Scientist: The starting design is a nanobody against an 8.9 kDa family member from Strongyloidea nematodes, possibly just one domain of that protein.

The target sequence is MQRVVVLFALVALICAQNNRLPCGFTCTRTAEFRVSIDGRMTTATCTANNANPAERCPGCCQARALAAGLTANRAGGFPSNNGVDCVCCINNPC

The starting nanobody is QVKLQESGGGLVQPGESLTLSCAVSVRISDFIPVGWYRQAPGKQREMVASIFSDGGTYYLDSVKGRFTVSRDNTKNTVKLQMNSLKPEDTAIYYCNAHGLRGGLFKSYWGQGTQVTVSS

A model of the two together, with the target as the first chain:
């Protein structure tokens, strides 16, 4: 059990280098992350013109945290008061 | 332990008004948004109105101009003033707060209050 947990933590740190986040609790209206789609590295963005932010923003922000090697419960996404953007807040304890 | 309790729901006629209130057991200034969601039968839960820690607000397009969200940080309450109610506003309304608690981003919900707008 302990060796398996250590291995998962180590793998997560290696993978997170491609999606590095600022240390501490930070929020942004320009959240994005890199993901491989069919073998091609793609930049995914949380703000999207053709999406309902209330539906899209929570899941996208969680995916951004996961891409950085964090757990989903460190992230919260919600619509910006500007009516257009997702706000994505993540606590990265570094 | 964080608790949210809604009040003020009920049955009204179209065009009438209701005020929903949500009592929060901790400081609401600790949350980034606090506000209101609703869910009608057979539909997805949707954000209706939220007020952010910086004072900014969000409103669902179909309620803009009719609904007003407000907060009182001293009393730890969030209110939703609902004017010009329509049958389409019939739903269970939930108070919600999102914020950082113990290093984790957490979401807290009330049990909901029914708003019914009949013809």

Numbering runs sequentially along each chain, with no antibody scheme. How does the design sit?

Colleague: Every structure and binding effect here, however plausible, is computed rather than measured. In CDR3, Phe105 lies against target Phe25, Ala75, Gly76 and Cys89, and makes a backbone-to-backbone hydrogen bond with target Asn73. Binder Leu100, Gly103 and Leu104 hold the neighboring surface. Ile32 and Pro33 in CDR1 and Phe52 in CDR2 gather around target Phe78, while framework Met47 meets target Pro79.

Scientist: What does G56D/G103Y/L104F/F105T do? Besides replacing that Phe105, it changes Gly56, which grazes target Asn81, Gly103, whose backbone hydrogen-bonds to target Arg74 and Asn91, and Leu104, which rests on target Asn73 and Arg74.

Colleague: By the model, this variant is much less likely to bind, and it has no reliable pose. Threonine probably cannot cover the surface the ring covers, and tyrosine may crowd a tight turn, but the mutations cannot be judged separately.

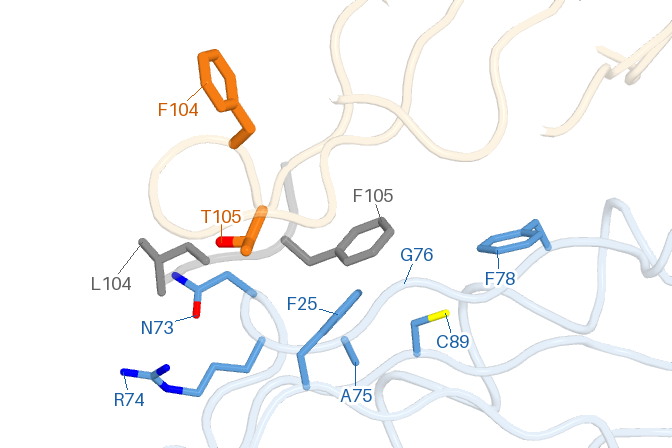
F105T and L104F overlaid on the earlier pose near target Phe25, Asn73 and Arg74, with old side chains gray, new ones orange and target residues blue. Here and below, any dashes link polar atoms that lie close in one sampled model; the text counts only contacts that most of the models share.

Scientist: And I32L/P33F/G56H/L104F? Ile32 touches target Phe25 and Phe78, Pro33 touches Phe78, and Gly56 and Leu104 sit as before.

Colleague: This one is predicted to be more likely to bind, and it becomes the reference. The pose shifts. Leu32 meets target Gly76, Phe78 and Cys89, Phe33 only brushes Gly77 and Phe78, and Phe104 keeps Asn73 and Arg74. His56 lies against target Phe78, Ser80 and Asn81 and hydrogen-bonds to the Pro79 backbone, while binder Tyr58 gains target Pro53. Broader CDR2 contact may help, though the gain belongs to the whole set.

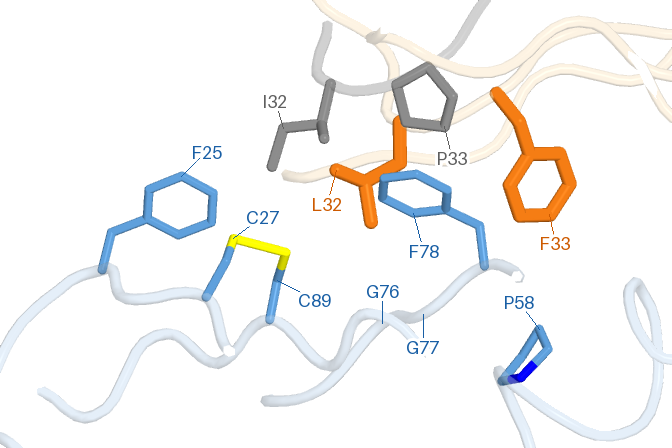
I32L and P33F beside target Phe25, Gly76, Phe78 and Cys89.

Scientist: How about F52Y/D54S/H56L/F105T? Phe52 now sits on target Phe78 and Pro79, Asp54 skims Phe78 and Asn81, His56 has its new hydrogen bond, and Phe105 covers its patch.

Colleague: Binding becomes far less likely in the model, with no trustworthy placement. Leucine cannot make histidine's side-chain hydrogen bonds, and threonine again removes the Phe105 ring. Either could contribute.

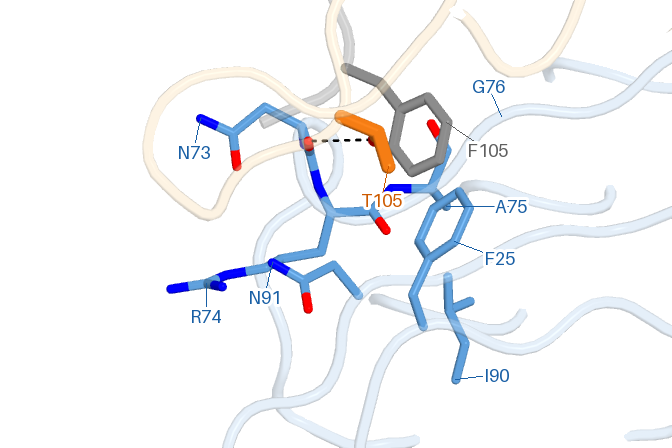
F105T near target Phe25, Asn73, Ala75 and Gly76.

Scientist: What about F33L alone? The reference's Phe33 has only glancing contact with target Gly77 and Phe78.

Colleague: The model makes it less likely to bind. Leu33 does settle against target Phe78, but binder Leu32 loses target Gly76, His56 loses Ser80, and Tyr58 loses Pro53. The ring may help position the surrounding residues.

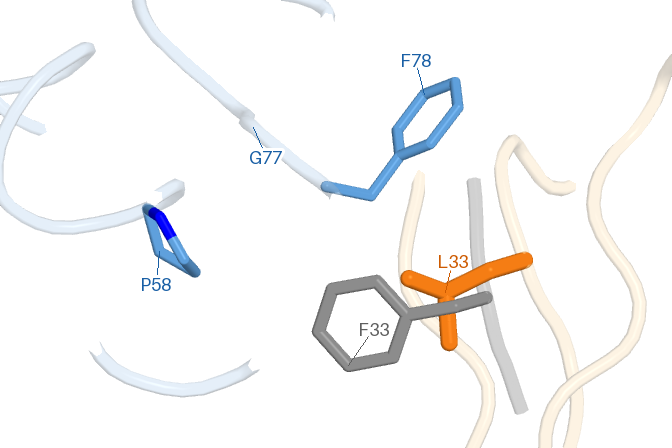
F33L beside target Pro58, Gly77 and Phe78.

Scientist: Take L32I/F33Y/F52W/H56G. All four original residues touch target Phe78, Phe33 only lightly, and Leu32 also reaches Gly76 and Cys89.

Colleague: It is much less likely to bind, by the model, and no dependable pose emerges. Tryptophan may be too bulky here, and glycine gives up the histidine's side-chain contacts, but neither explanation is isolated.

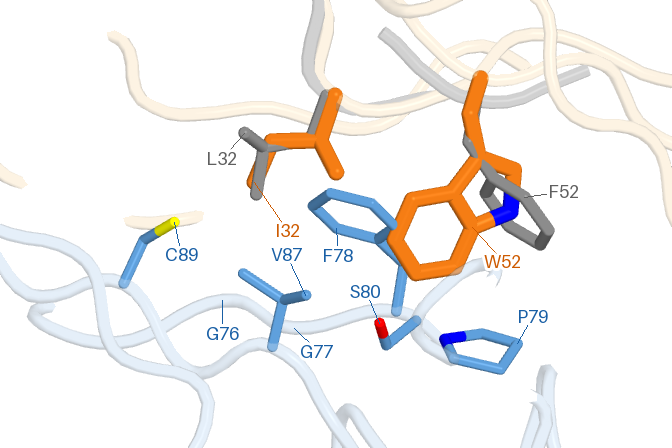
F52W and L32I overlaid on the earlier pose near target Phe78, Pro79 and Cys89.

Scientist: And F52M, replacing the ring that rests on target Phe78 and Pro79?

Colleague: That variant is more likely to bind, by the model, and takes over as the reference. Met52 keeps target Phe78 as the pose shifts. Binder His98 and Phe105 now reach Phe78 too, and Met47 regains target Pro79, although Leu32 loses Gly76. A slimmer, flexible hydrophobic chain plausibly lets the loops close around the target's ring.

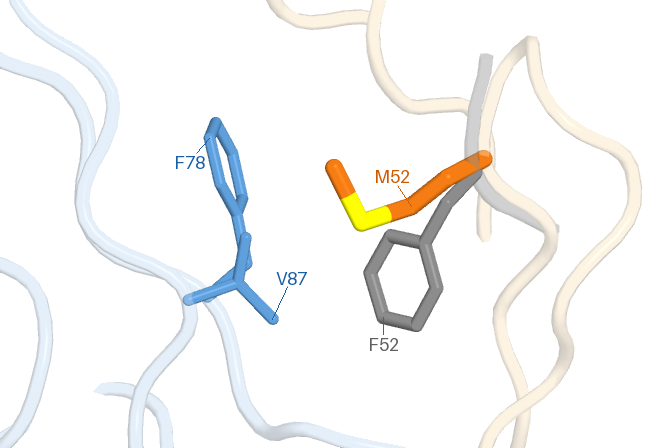
F52M near target Phe78 and Val87, with the old binder overlaid on the new pose.

Scientist: What happens with F104V? Phe104 lies along target Asn73 and Arg74.

Colleague: The predicted chance of binding drops sharply. Val104 keeps target Asn73 but loses Arg74. Both phenylalanine and the original leucine reach that arginine, so short, branched valine probably lacks the length to cover it.

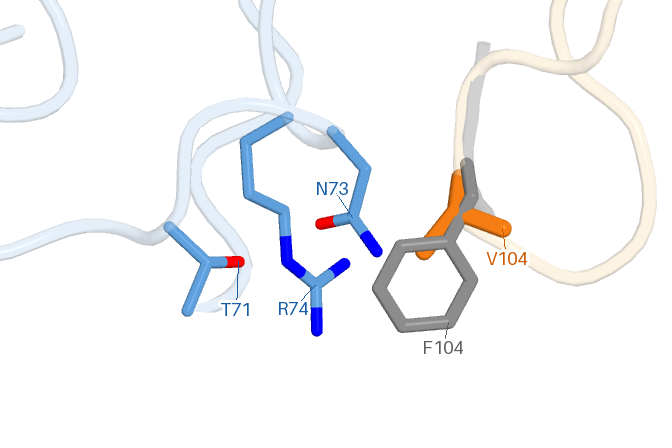
F104V beside target Thr71, Asn73 and Arg74.

Scientist: And Y58L? Tyr58 rests against target Pro53 and Pro79.

Colleague: The model finds it far less likely to bind. Leu58 keeps only target Pro79. Binder Phe33 and His98 lose target Phe78, and Met47 loses Pro79, although Leu32 gains Gly76 and Phe105 gains Ile90. Tyrosine seems to span the two prolines and steady the wider interface in a way leucine cannot.

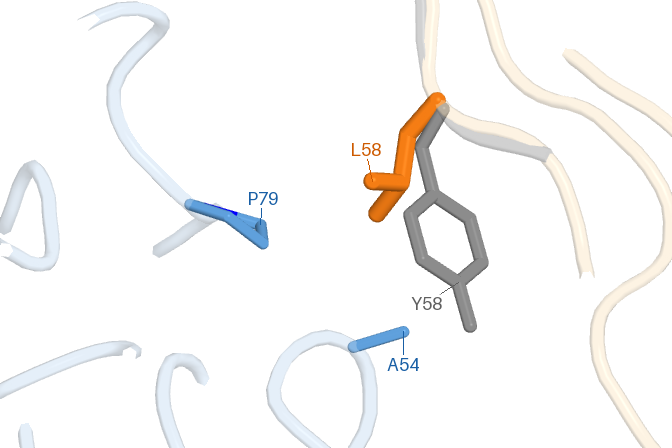
Y58L near target Ala54 and Pro79, with the old binder overlaid on the new pose.

Scientist: Consider D54N/Y58P/L100K/G103S. Asp54 now grazes target Arg29, Tyr58 spans the prolines, Leu100 touches target Phe25 and Asn91, and Gly103 makes its backbone hydrogen bonds.

Colleague: This is much less likely to bind, and the model cannot place it confidently. Proline could distort the binder's strand, and lysine brings a charge beside the target's nonpolar Phe25. The individual costs are unknown.

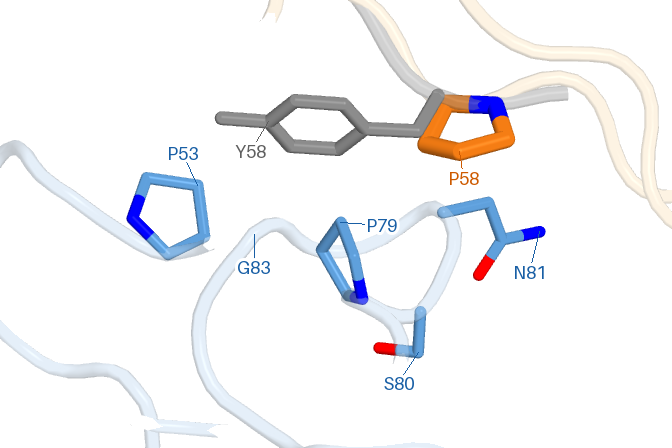
Y58P overlaid on the earlier pose near target Pro53, Pro79 and Asn81.

Scientist: What of F33I/Y58N/L100I/F104N? Those positions touch, respectively, target Phe78, the two prolines, Phe25 with Asn91, and Asn73 with Arg74.

Colleague: By the model, binding is far less likely, with no credible pose. Three aromatic rings disappear together, two of them for small polar side chains, which probably removes too much packing surface.

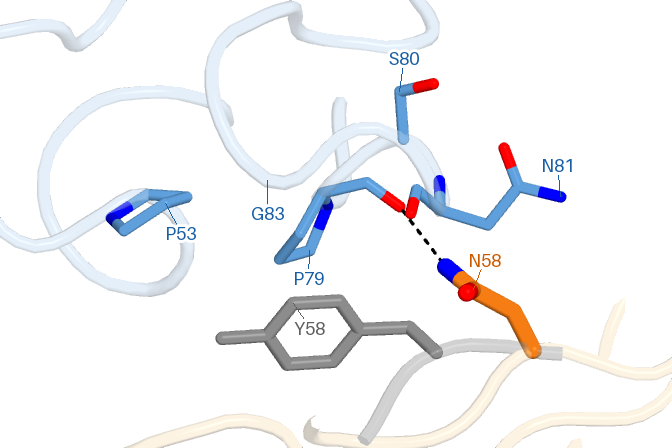
Y58N near target Pro53, Pro79 and Asn81.

Scientist: Suppose F33P restores the starting residue. In this reference, Phe33 sits against target Phe78.

Colleague: The variant is predicted to be much less likely to bind. Pro33 still touches target Phe78, so the contacts do not explain the drop. Proline's rigid backbone or smaller surface may matter. Like leucine earlier, it falls short of phenylalanine.

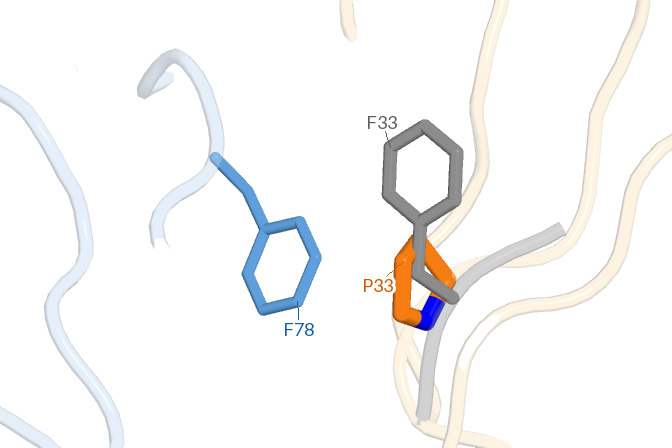
F33P beside target Phe78.

Scientist: How does F31A/F33M/F105M/S107A fare? Phe31 and Ser107 have no lasting target contact. Phe33 touches target Phe78, and Phe105 covers Phe25, Arg74, Ala75, Gly76, Phe78 and Cys89.

Colleague: It comes out far less likely to bind, without a reliable modelled pose. Methionine may be a poor substitute for a flat ring at either site, though the other mutations could also disturb the loops.

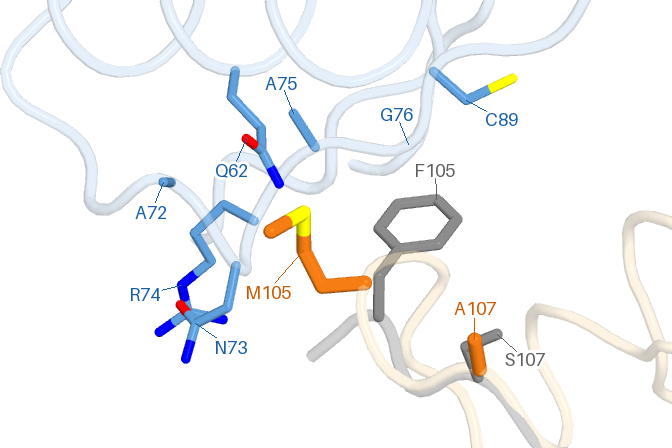
F105M and S107A overlaid on the earlier pose near target Asn73, Ala75 and Cys89.

Scientist: And Y58W/L100F/F104W/F105R? That changes the tyrosine on the target's prolines and the CDR3 residues covering target Phe25, Asn91 and Asn73 through Gly76.

Colleague: The model rates it much less likely to bind and finds no convincing placement. Larger rings may crowd the interface, while Arg105 would put a positive charge on a largely nonpolar patch near target Arg74. Again, no single mutation can be blamed.

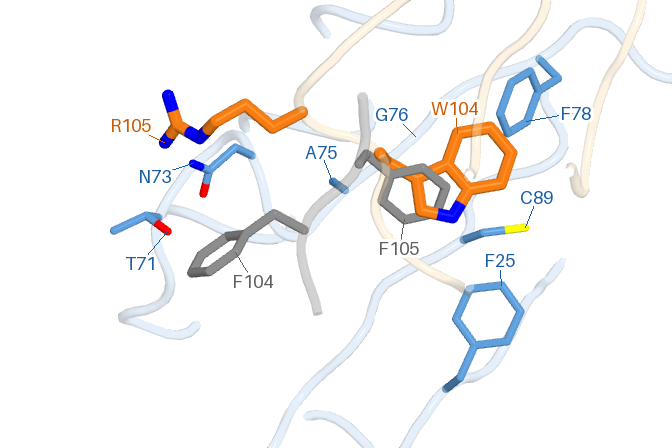
F104W and F105R overlaid on the earlier pose near target Phe25, Asn73 and Phe78.

Scientist: What about Y58R by itself, at the position touching target Pro53 and Pro79?

Colleague: Predicted binding is far less likely, and the pose becomes uncertain. Arginine has length, but a flexible, charged chain probably cannot reproduce tyrosine's fit against the prolines.

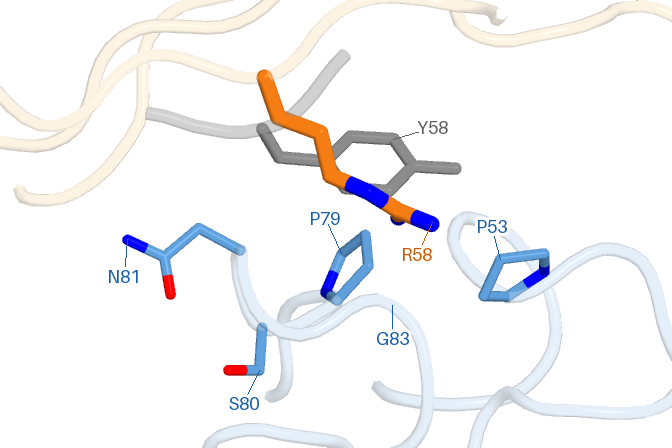
Y58R near target Pro53, Pro79 and Asn81.

Scientist: And L32M? Leu32 contacts target Phe78 and Cys89.

Colleague: It is less likely to bind, by the model. Met32 keeps both contacts and adds target Phe25 and Cys27, so lost packing is no explanation. Fixing a more flexible chain in place may carry a cost. Touching more residues need not improve a design.

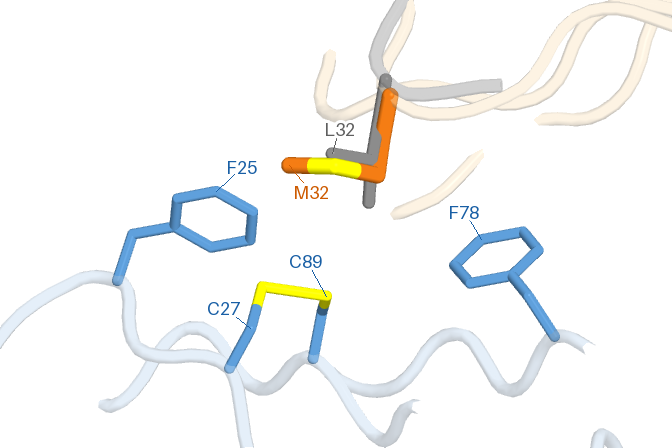
L32M beside target Phe25, Cys27, Phe78 and Cys89.

Scientist: What does Y58F do? It removes just the hydroxyl from the ring lying on target Pro53 and Pro79.

Colleague: The model makes this variant much less likely to bind, with no secure pose. A ring alone seems insufficient. The hydroxyl may help orient it or suit a partly exposed edge, but no hydrogen bond from Tyr58 to the target appears, so the contacts leave the reason open.

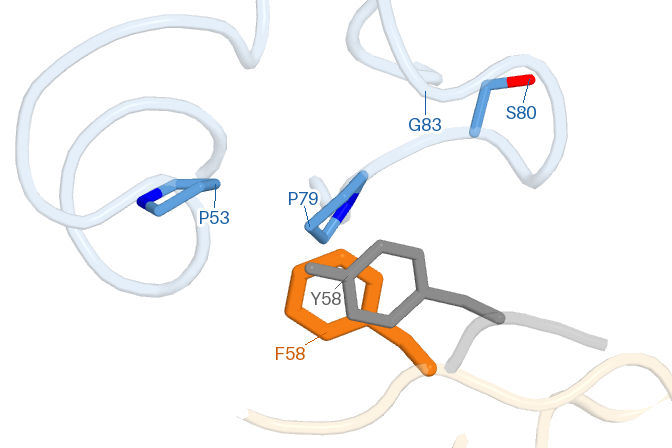
Y58F near target Pro53, Pro79 and Ser80.

Scientist: Which design comes out best overall?

Colleague: The reference carrying I32L/P33F/F52M/G56H/L104F. By the model, it is far more likely to bind than the starting design, though its interface is predicted with only moderate confidence.

Its sequence is QVKLQESGGGLVQPGESLTLSCAVSVRISDFLFVGWYRQAPGKQREMVASIMSDGHTYYLDSVKGRFTVSRDNTKNTVKLQMNSLKPEDTAIYYCNAHGLRGGFFKSYWGQGTQVTVSS

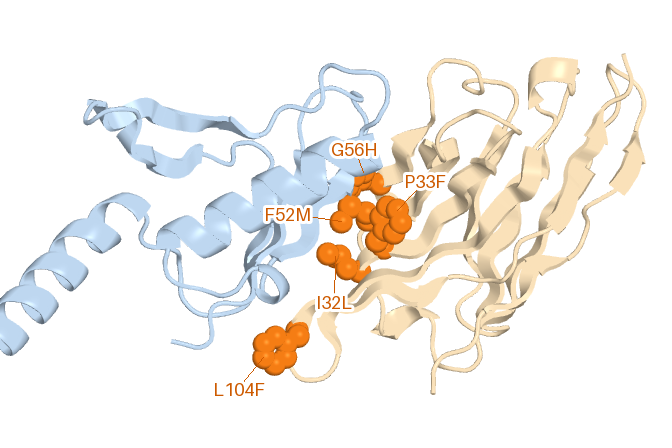
The whole final complex, with the target pale blue, the binder pale orange and side chains that differ from the start as orange spheres.

Scientist: So what does this target want from a binder?

Colleague: The predictions favor close, mostly hydrophobic packing around target Phe78, supplied by binder Leu32, Phe33, Met52, His98 and Phe105. Single mutations support leucine over methionine at 32, phenylalanine over leucine or proline at 33, and methionine over phenylalanine at 52.

On one side, they favor tyrosine specifically at binder position 58, against target Pro53 and Pro79, with Met47 nearby and His56 on target Asn81. On the other, position 104 appears to need enough reach to cover target Arg74. Phe105 and Leu100 cover target Phe25, while the backbones of binder Gly103 and Phe105 supply hydrogen bonds. Those three residues and His56 look worth keeping, though they change only in combinations.

The predictions argue against replacing Tyr58, even with phenylalanine, shortening position 104 to valine, or removing the ring at 33. More tentatively, they discourage extra bulk at 52 and charged or small polar side chains on the patch beneath Phe105.